User: The target is ADP-ribosyl-(dinitrogen reductase) hydrolase from Enterobacterales, possibly just one domain of it.

Target sequence: MTIVISKEIEEKLRTKHQVTNKEVYECLANCKGNLLIDNREQHRTNPPTNWIIAETNRRRELKVCFMIIDGDIHIKSAFEPNEKEQKIYAQHGKKTT

Starting antibody Fv: VH: EVKLLESGPGLVQPSQTLSLTCTVSGFSLTSYGVSWVRQPPGKGLEWIAAIWYDGTTEYNSALKSRLSINRDTSKSQVFLKMNSLQTEDTAIYFCTREDPYDTLDYWGPGTMVTVSS VL: DIQMTQSPPSLSASLGDKVTITCQASQDIFAVLAWYQQKPGKAPRQLIRYASSLLLGTPSRFSGSGSGRDFSFSISNVASEDIASYYCLQDWSGYTFGAGTKLEIK

Here is the predicted structure of the unmutated complex.
């Protein structure tokens, strides 16, 4: 399993969201909860887009969006979550065990 | 235009304290960090210390007990002190800008420090 | 602390050759690794960020790959201006440079 951040995604993270690839890796390494699937009609994809909310090592909270393709994690976006997304993840993303 | 310039004593004696200054222009120390990297003659690069945009510091663990890094953001200056100098501390000392996207992206020309009796 | 093992310590190449330099991290650093070029008497210059992303102004004959612990850097069509020492730098936890690779042209 490899985490893939394409050159295009790296540039998007940098210019649009002011997020570094390192921050994405930190969030994935620090993640404690389950992934969620984005089933919204305008965002529905095949394969489905998954997302988590986690903190960077400097306590910046990010939503990280990715697809699982051929066993690899392909990053699609990362940005600071809004209050609704934080609430959804707190309610549905926590592991039960 | 981003610039960094090191200044220091050149020649120092063993057991003395090294004091180096990095003067920066073209960016704010509250927006970017600065690292110090040294290179002994004919040898490789060794990261020494950083002071980040928020003022927090980080040190090379092997050197930490002898190091202090500080800054004056209003003067655009970063200061490195190294206590208890030995001849093995003879090196070119560089200051370099820490960029969150491009690691150490701008470098000064370096200043030679010779530790000799 | 993360150690970086870089090899080889030196290379001798002919113009037009392809050369490859490797770095191995003592632990997983994902792809948080940069490559630097240092020409004699000059400060280092960053060529690559995040293992494989070329900085603006880096010639396309330079390339990097790898993730996790194992990384490689290659120069295709080696030119005379490539005479330099090359260093990897891990940026996952603190900063650690590899020991360097000196490239000479025959």
């Amino acid at each position: 399993m490899t985490i893939v951040i394409s050159k295009e995604i790296e540039e998007k993270l940098r210019t649009k969201h002011q997020v570094t690839n390192k921050e994405v890796y930190e969030c994935l390494a620090n993640c404690k909860g389950n992934l969620l699937i984005d089933n919204r009609e305008q965002h529905r994809t095949n394969p489905p887009t998954n997302w988590i909310i986690a903190e960077t090592n400097r306590r910046r909270e990010l939503k990280v969006c990715f697809m699982i393709i051929d066993g690899d994690i392909h990053i699609k976006s990362a940005f600071e979550p809004n209050e609704k997304e934080q609430k959804i993840y707190a309610q549905h993303g926590k592991k039960t065990t | 235009e981003v610039k960094l310039l090191e200044s220091g004593p050149g020649l120092v004696q063993p057991s003395q304290t090294l004091s180096l200054t990095c003067t920066v222009s073209g960016f704010s120390l509250t927006s970017y960090g600065v690292s110090w990297v040294r290179q002994p003659p004919g040898k490789g690069l060794e990261w020494i210390a950083a002071i980040w945009y928020d003022g927090t510091t980080e040190y090379n663990s092997a050197l930490k007990s002898r190091l202090s890094i500080n800054r004056d953001t209003s003067k655009s200056q970063v200061f490195l002190k190294m206590n208890s100098l030995q001849t093995e501390d003879t090196a070119i000392y560089f200051c370099t800008r820490e960029d969150p996207y491009d690691t150490l992206d701008y470098w000064g020309p370096g200043t030679m420090v010779t530790v000799s009796s | 602390d993360i150690q970086m093992t870089q090899s080889p310590p030196s290379l001798s190449a002919s113009l037009g050759d392809k050369v490859t330099i490797t770095c191995q991290a003592s632990q997983d650093i994902f792809a948080v690794l940069a490559w630097y070029q240092q020409k004699p008497g000059k400060a280092p210059r960053q060529l690559i960020r995040y293992a494989s992303s070329l900085l603006l102004g880096t010639p396309s004959r330079f390339s990097g790959s790898g993730s996790g612990r194992d990384f490689s850097f290659s120069i295709s069509n080696v030119a005379s201006e490539d005479i330099a020492s090359y260093y990897c730098l891990q940026d996952w936890s603190g900063y650690t440079f590899g020991a360097g690779t000196k490239l000479e042209i025959k």

Where is the site?

Model: It spans helical residues K7, E10, R14, N21, K22, Y25, E26 and A29, strand residues T2 and I3, and loop residues Q18, T20 and R58. Target residues have no prefix, while H: and L: mark the antibody's heavy and light chains, each numbered sequentially. Every structure and outcome here is computed, and none has been measured experimentally.

User: L:S53 in CDR-L2 hydrogen-bonds to E10. Should I expect L:S53V to boost binding?

Model: No, expect essentially no change. Valine has no hydroxyl and makes no steady contact, so that hydrogen bond seems dispensable. The starting design remains the current lead.

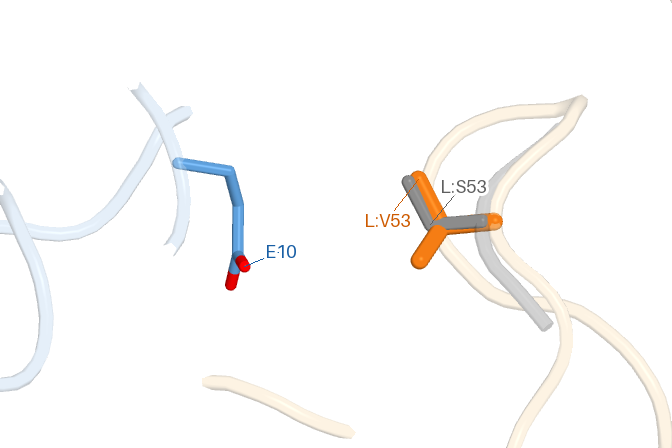
L:S53V beside E10, with the old side chain gray, the new one orange and target residues blue. The close-ups each come from a single predicted structure, whose polar contacts are dashed; the text counts only contacts that most of the models share.

User: H:Y101 in CDR-H3 rests against R14 and T20. Framework residue L:R49 forms a salt bridge with E10 and lies near the like-charged R14. Predict the consequence of H:Y101S+L:R49D for target engagement.

Model: Probably far weaker engagement, with no reliable model of the complex. Serine gives up the ring's surface, and aspartate would put a negative charge by E10. Either could be responsible.

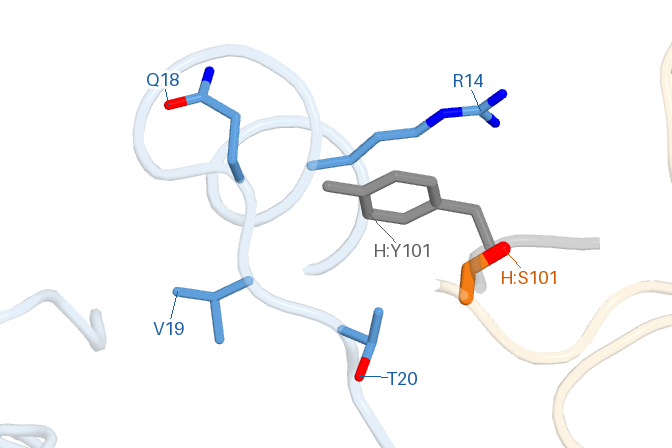
H:Y101S laid onto the earlier design's pose, with R14, Q18, V19 and T20.

User: H:D102 in CDR-H3 has no steady contact, while L:Y50 in CDR-L2 lies against N21 and K22. Does H:D102T+L:Y50R confer improved recognition?

Model: No, predicted recognition worsens sharply, and the placement becomes uncertain. The pair removes an acid and adds a base near R14 and K22, so repulsion may compound the loss of the ring.

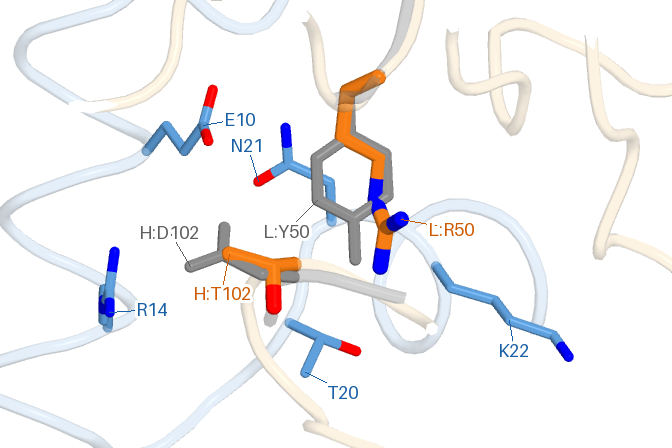
L:Y50R+H:D102T laid onto the earlier design's pose, with E10, R14, T20, N21 and K22.

User: H:W52 in CDR-H2 grazes R58, and H:Y101 leans on R14 and T20. If I introduce H:W52Q+H:Y101E, what happens to binding?

Model: Predicted binding falls steeply, and no convincing complex emerges. Glutamate might seem to suit R14, but any attraction apparently fails to offset losing these aromatics.

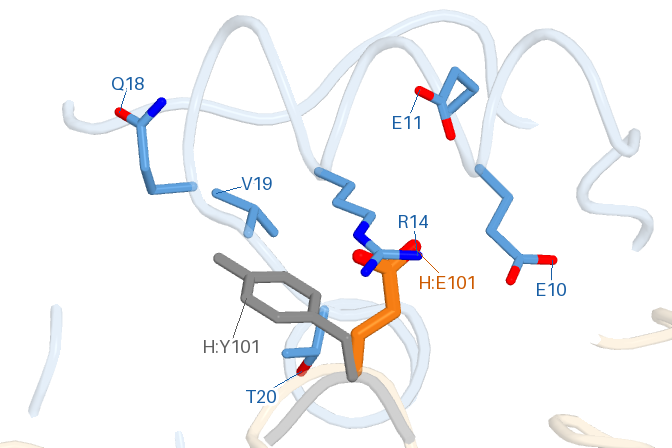
H:Y101E laid onto the earlier design's pose, with E10, E11, R14, Q18, V19 and T20.

User: H:Y101 covers R14 and T20, and L:Y50 covers N21 and K22. Would H:Y101N+L:Y50T outcompete the current lead?

Model: No, plausibly it would lose badly, and it finds no dependable docking position. Small polar side chains probably cannot fill the space of the rings, though the blame can't be divided.

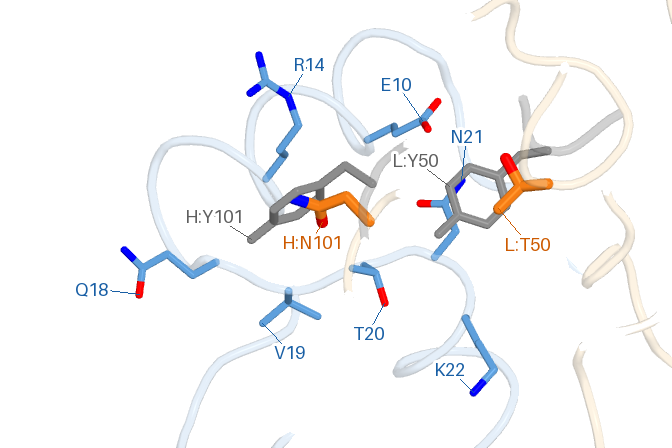
H:Y101N+L:Y50T with E10, R14, Q18, V19, T20, N21 and K22.

User: L:R49 pairs with E10, close to R14. Does L:R49Y make this a weaker binder?

Model: Yes, it is predicted to be much weaker, with no trustworthy pose. This lone swap suggests that the salt bridge to E10 outweighs any repulsion from R14, although tyrosine may also fit poorly.

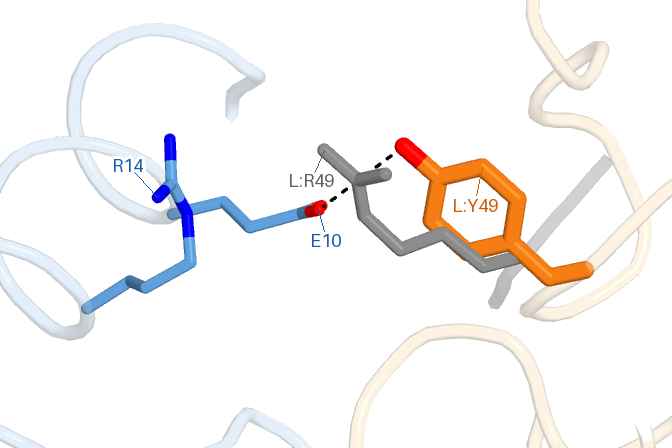
L:R49Y with E10 and R14.

User: H:T56 in CDR-H2 just brushes R58. Should I expect H:T56I to boost binding?

Model: No, expect about the same binding. Isoleucine makes no lasting contact, and there was probably little to lose at this edge. The starting design still leads.

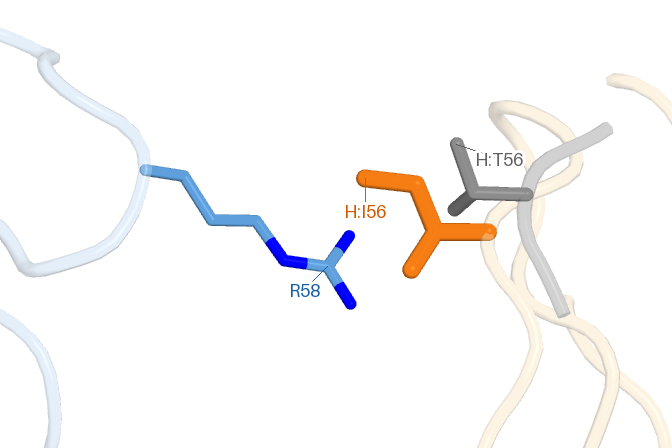
H:T56I with R58.

User: H:W52 and H:T56 both touch R58 only lightly. Predict the consequence of H:W52F+H:T56V for engagement.

Model: Probably stronger engagement, and this variant becomes the current lead. H:F52 has no steady contact and H:V56 still only grazes R58. The contacts don't explain the gain, and neither swap can take sole credit.

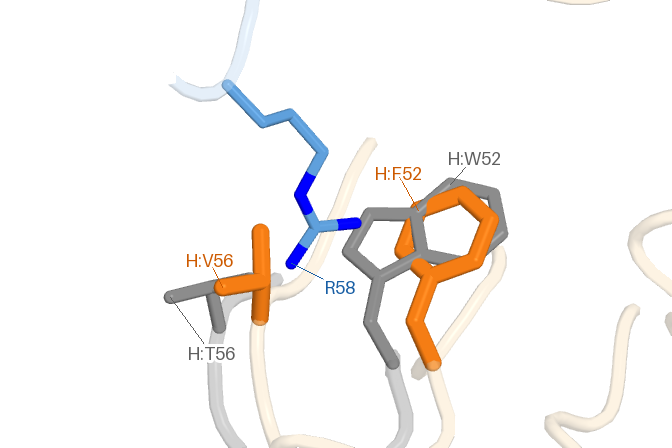
H:W52F+H:T56V with R58.

User: L:Y50 sits against N21 and K22, and L:S53 hydrogen-bonds to E10. Does L:Y50V+L:S53A confer improved recognition?

Model: No, recognition worsens in the prediction. L:V50 keeps N21 but loses K22, and L:A53 scarcely reaches E10. Since L:S53V shed the hydroxyl harmlessly, the missing ring against K22 is the likelier cause.

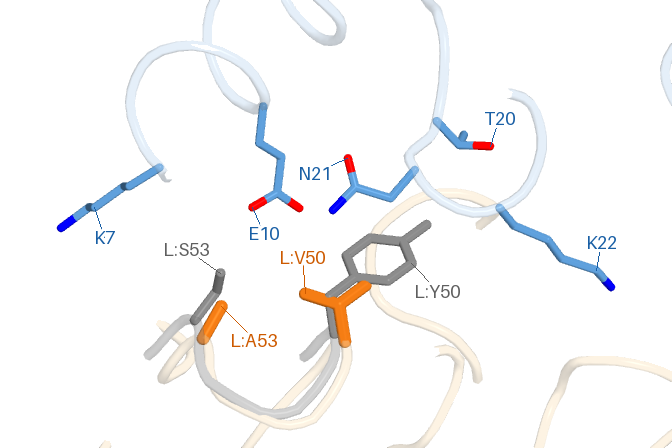
L:Y50V+L:S53A with K7, E10, T20, N21 and K22.

User: H:Y101 still contacts R14 and T20. I'm planning to introduce H:Y101F. What happens to binding?

Model: Predicted binding stays put, so the current lead stands. Phenylalanine lies against R14, Q18, V19 and T20. In this pose the ring seems to matter more than the hydroxyl, which fits the poor showing of variants carrying serine, glutamate or asparagine here.

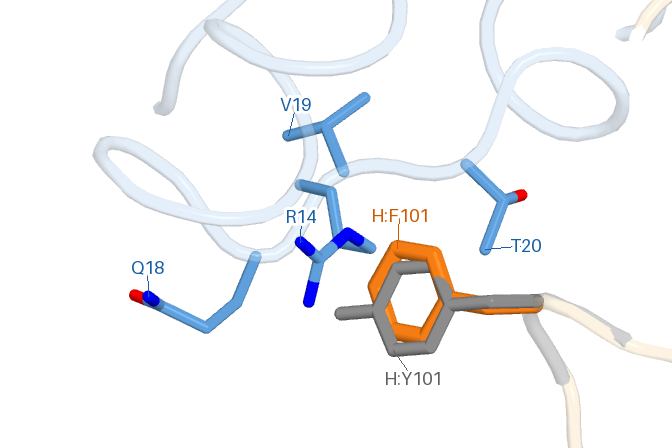
H:Y101F with R14, Q18, V19 and T20.

User: L:Y50 meets N21 and K22, and L:D91 in CDR-L3 has a backbone hydrogen bond with K22. Would L:Y50V+L:D91R outcompete the current lead?

Model: No, plausibly it would lose by a wide margin, with no credible pose. The earlier L:Y50V variant kept its place on the target, so an arginine near the positive K22 may add to the damage.

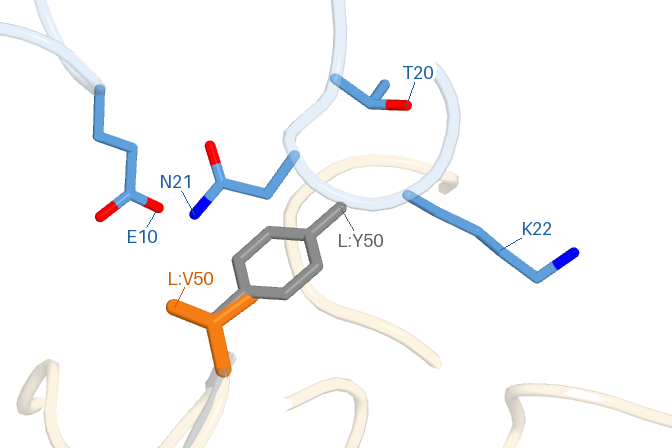
L:Y50V with E10, T20, N21 and K22.

User: L:V32 in CDR-L1 nestles against K22 and Y25. Does L:V32D make this a weaker binder?

Model: Yes, far weaker by prediction, and the complex can't be placed reliably. Despite the nearby lysine, this spot seems to need nonpolar contact with Y25 and the hydrocarbon stem of K22. Burying a carboxylate there would be costly.

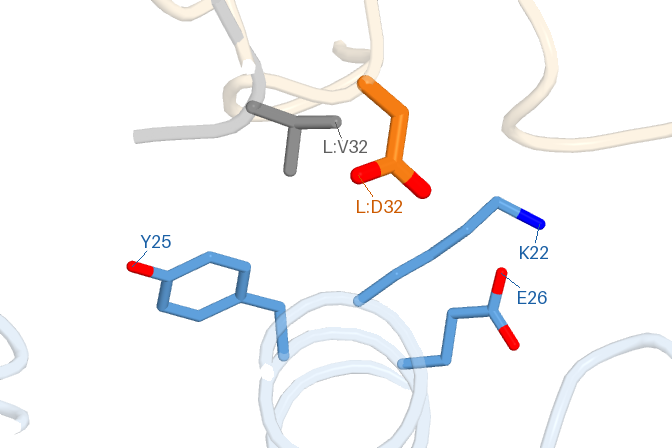
L:V32D with K22, Y25 and E26.

User: H:P100 in CDR-H3 skims T20, and L:D91 has its backbone hydrogen bond with K22. Should I expect H:P100K+L:D91N to boost binding?

Model: Yes, a boost is likely, and this is now the current lead. H:K100 forms a salt bridge with E23, hydrogen-bonds to the Q18 backbone and rests on T20, though it nears the like-charged R60. L:N91 keeps the backbone bond. Lysine's reach may explain the gain, but the swaps aren't separated.

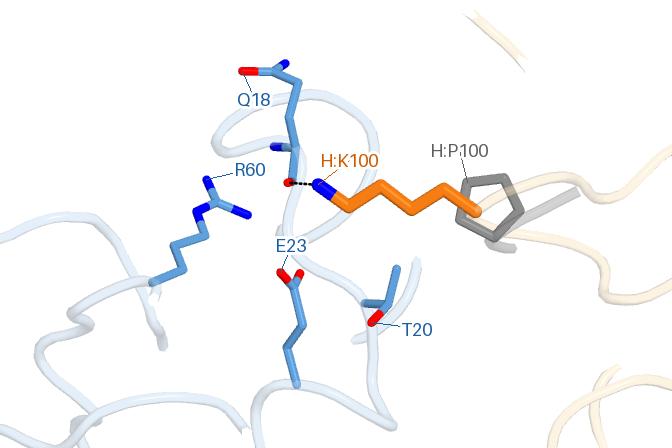
H:P100K with Q18, T20, E23 and R60.

User: L:S53 hydrogen-bonds to E10, and its neighbor L:L54 grazes K7. Predict the consequence of L:S53T+L:L54H for engagement.

Model: Probably no change in engagement, so the pair isn't kept. Threonine preserves the bond and also packs against E10, while histidine makes no steady contact. This edge appears tolerant.

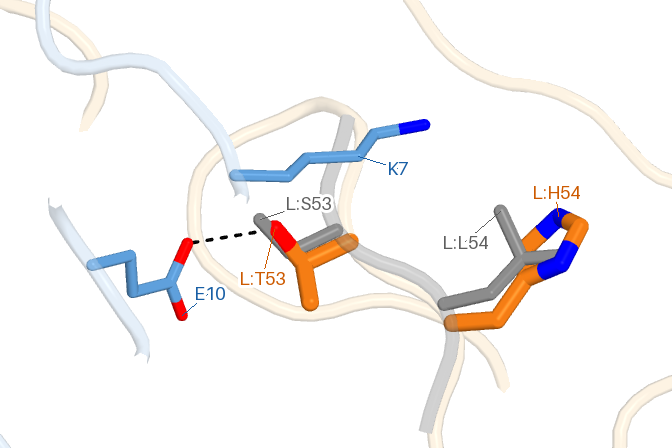
L:S53T+L:L54H with K7 and E10.

User: L:W92 in CDR-L3 spreads over K22, Y25, E26 and A29. Does L:W92H confer improved recognition?

Model: No, predicted recognition is much worse, with no dependable pose. The smaller, more polar histidine probably can't cover the helix face as tryptophan does.

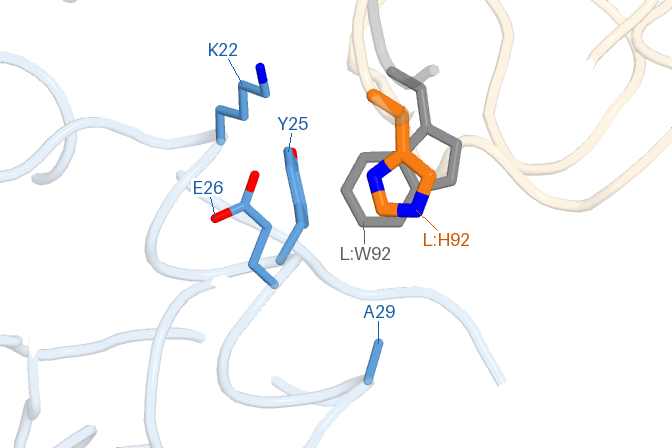
L:W92H with K22, Y25, E26 and A29.

User: L:N91 has a backbone hydrogen bond with K22. If I introduce L:N91F, what happens to binding?

Model: Predicted binding increases, making this the current lead. The backbone bond persists, while CDR-H3's contacts change. H:D99 gains a salt bridge with R14, and H:Y101 gains a backbone hydrogen bond with K22 and a hydrogen bond to R58. H:K100 leaves Q18, T20 and R60. The phenylalanine may therefore act indirectly, by repositioning that loop.

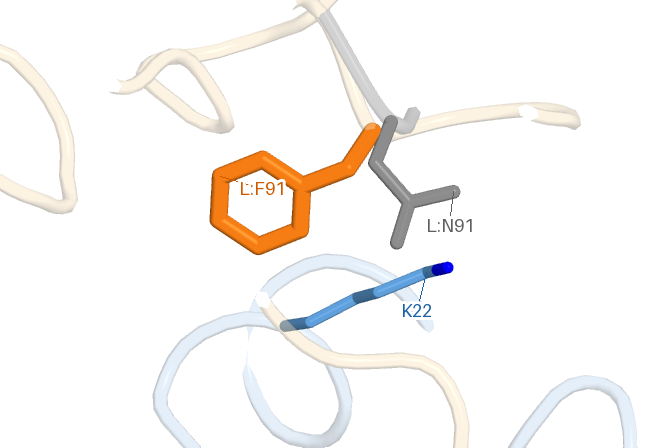
L:N91F with K22.

User: L:F30 in CDR-L1 lies on I3, Y25 and A29. Would L:F30W outcompete the current lead?

Model: Plausibly not; they look evenly matched, and phenylalanine stays. Tryptophan keeps those contacts and adds L28, but L:W92 stops packing against K22. The gain and loss may cancel.

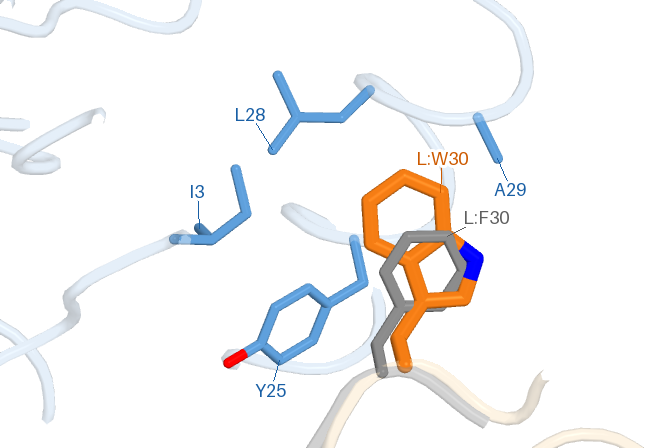
L:F30W with I3, Y25, L28 and A29.

User: H:T103 in CDR-H3 has no steady contact. L:W92 covers K22, Y25 and E26 and has a backbone hydrogen bond with K22. Does H:T103P+L:W92F make this a weaker binder?

Model: Yes, it is predicted to be far weaker. L:F92 keeps only the backbone bond, and H:P103 makes no steady contact. H:D99 and H:Y101 lose their recently gained bonds, while H:K100 returns to Q18, T20 and R60. Lost tryptophan coverage would fit the L:W92H result, but proline may also distort CDR-H3.

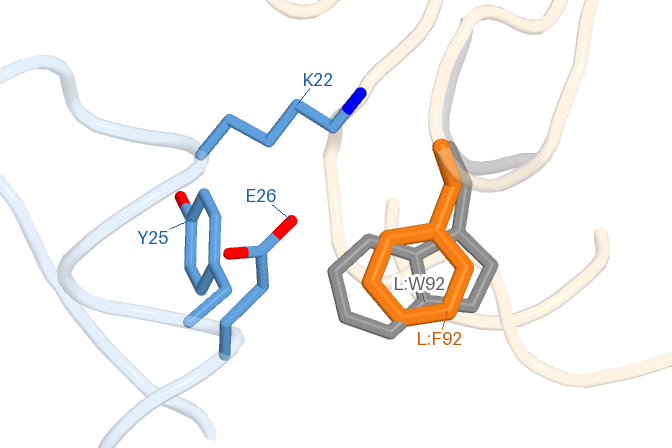
L:W92F with K22, Y25 and E26.

User: Which design comes out best overall?

Model: The one carrying H:W52F+H:T56V+H:P100K+L:D91F, with position 91 reached by way of asparagine. Its predicted binding is far better than the start's, and its interface is modelled with confidence.

Final sequences: VH: EVKLLESGPGLVQPSQTLSLTCTVSGFSLTSYGVSWVRQPPGKGLEWIAAIFYDGVTEYNSALKSRLSINRDTSKSQVFLKMNSLQTEDTAIYFCTREDKYDTLDYWGPGTMVTVSS VL: DIQMTQSPPSLSASLGDKVTITCQASQDIFAVLAWYQQKPGKAPRQLIRYASSLLLGTPSRFSGSGSGRDFSFSISNVASEDIASYYCLQFWSGYTFGAGTKLEIK

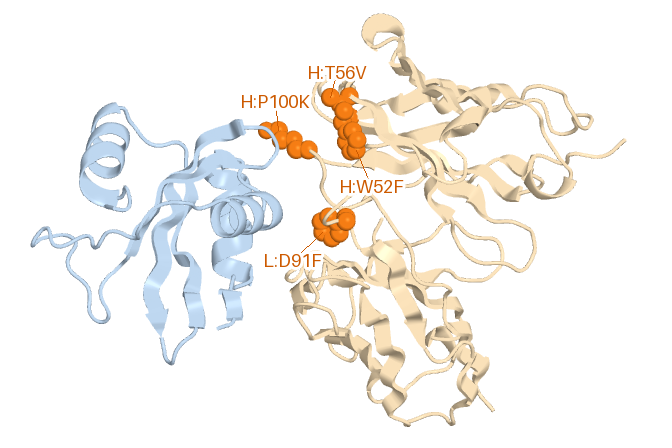
The whole final complex, with the target pale blue, the binder pale orange and side chains that differ from the start as orange spheres.

User: What does this target want from a binder?

Model: The predictions favor aromatic and nonpolar cover around K22 and Y25. That means tryptophan at L:92, tyrosine at L:50, a nonpolar residue such as valine at L:32, and phenylalanine or tryptophan at L:30. At L:91 they prefer phenylalanine to asparagine, with the backbone bond to K22 retained. They also favor a ring at H:101, where phenylalanine matched tyrosine before the loop's contacts shifted and the tyrosine bonded to R58.

Around that core, they favor complementary charges. L:R49 against E10 has the most direct support, and the final model also pairs H:D54 with R58, and H:D99 and H:D102 with R14. H:F52, H:V56 and H:K100 belong to favored variants, though their individual worth is unresolved. L:53, L:54 and H:56 look tolerant.

The predictions argue against shrinking the rings at L:92, L:50 or H:101, burying an acid at L:32, or removing the positive charge at L:49. Arginine near K22 and proline at H:103 also look risky, though both appear only alongside other swaps.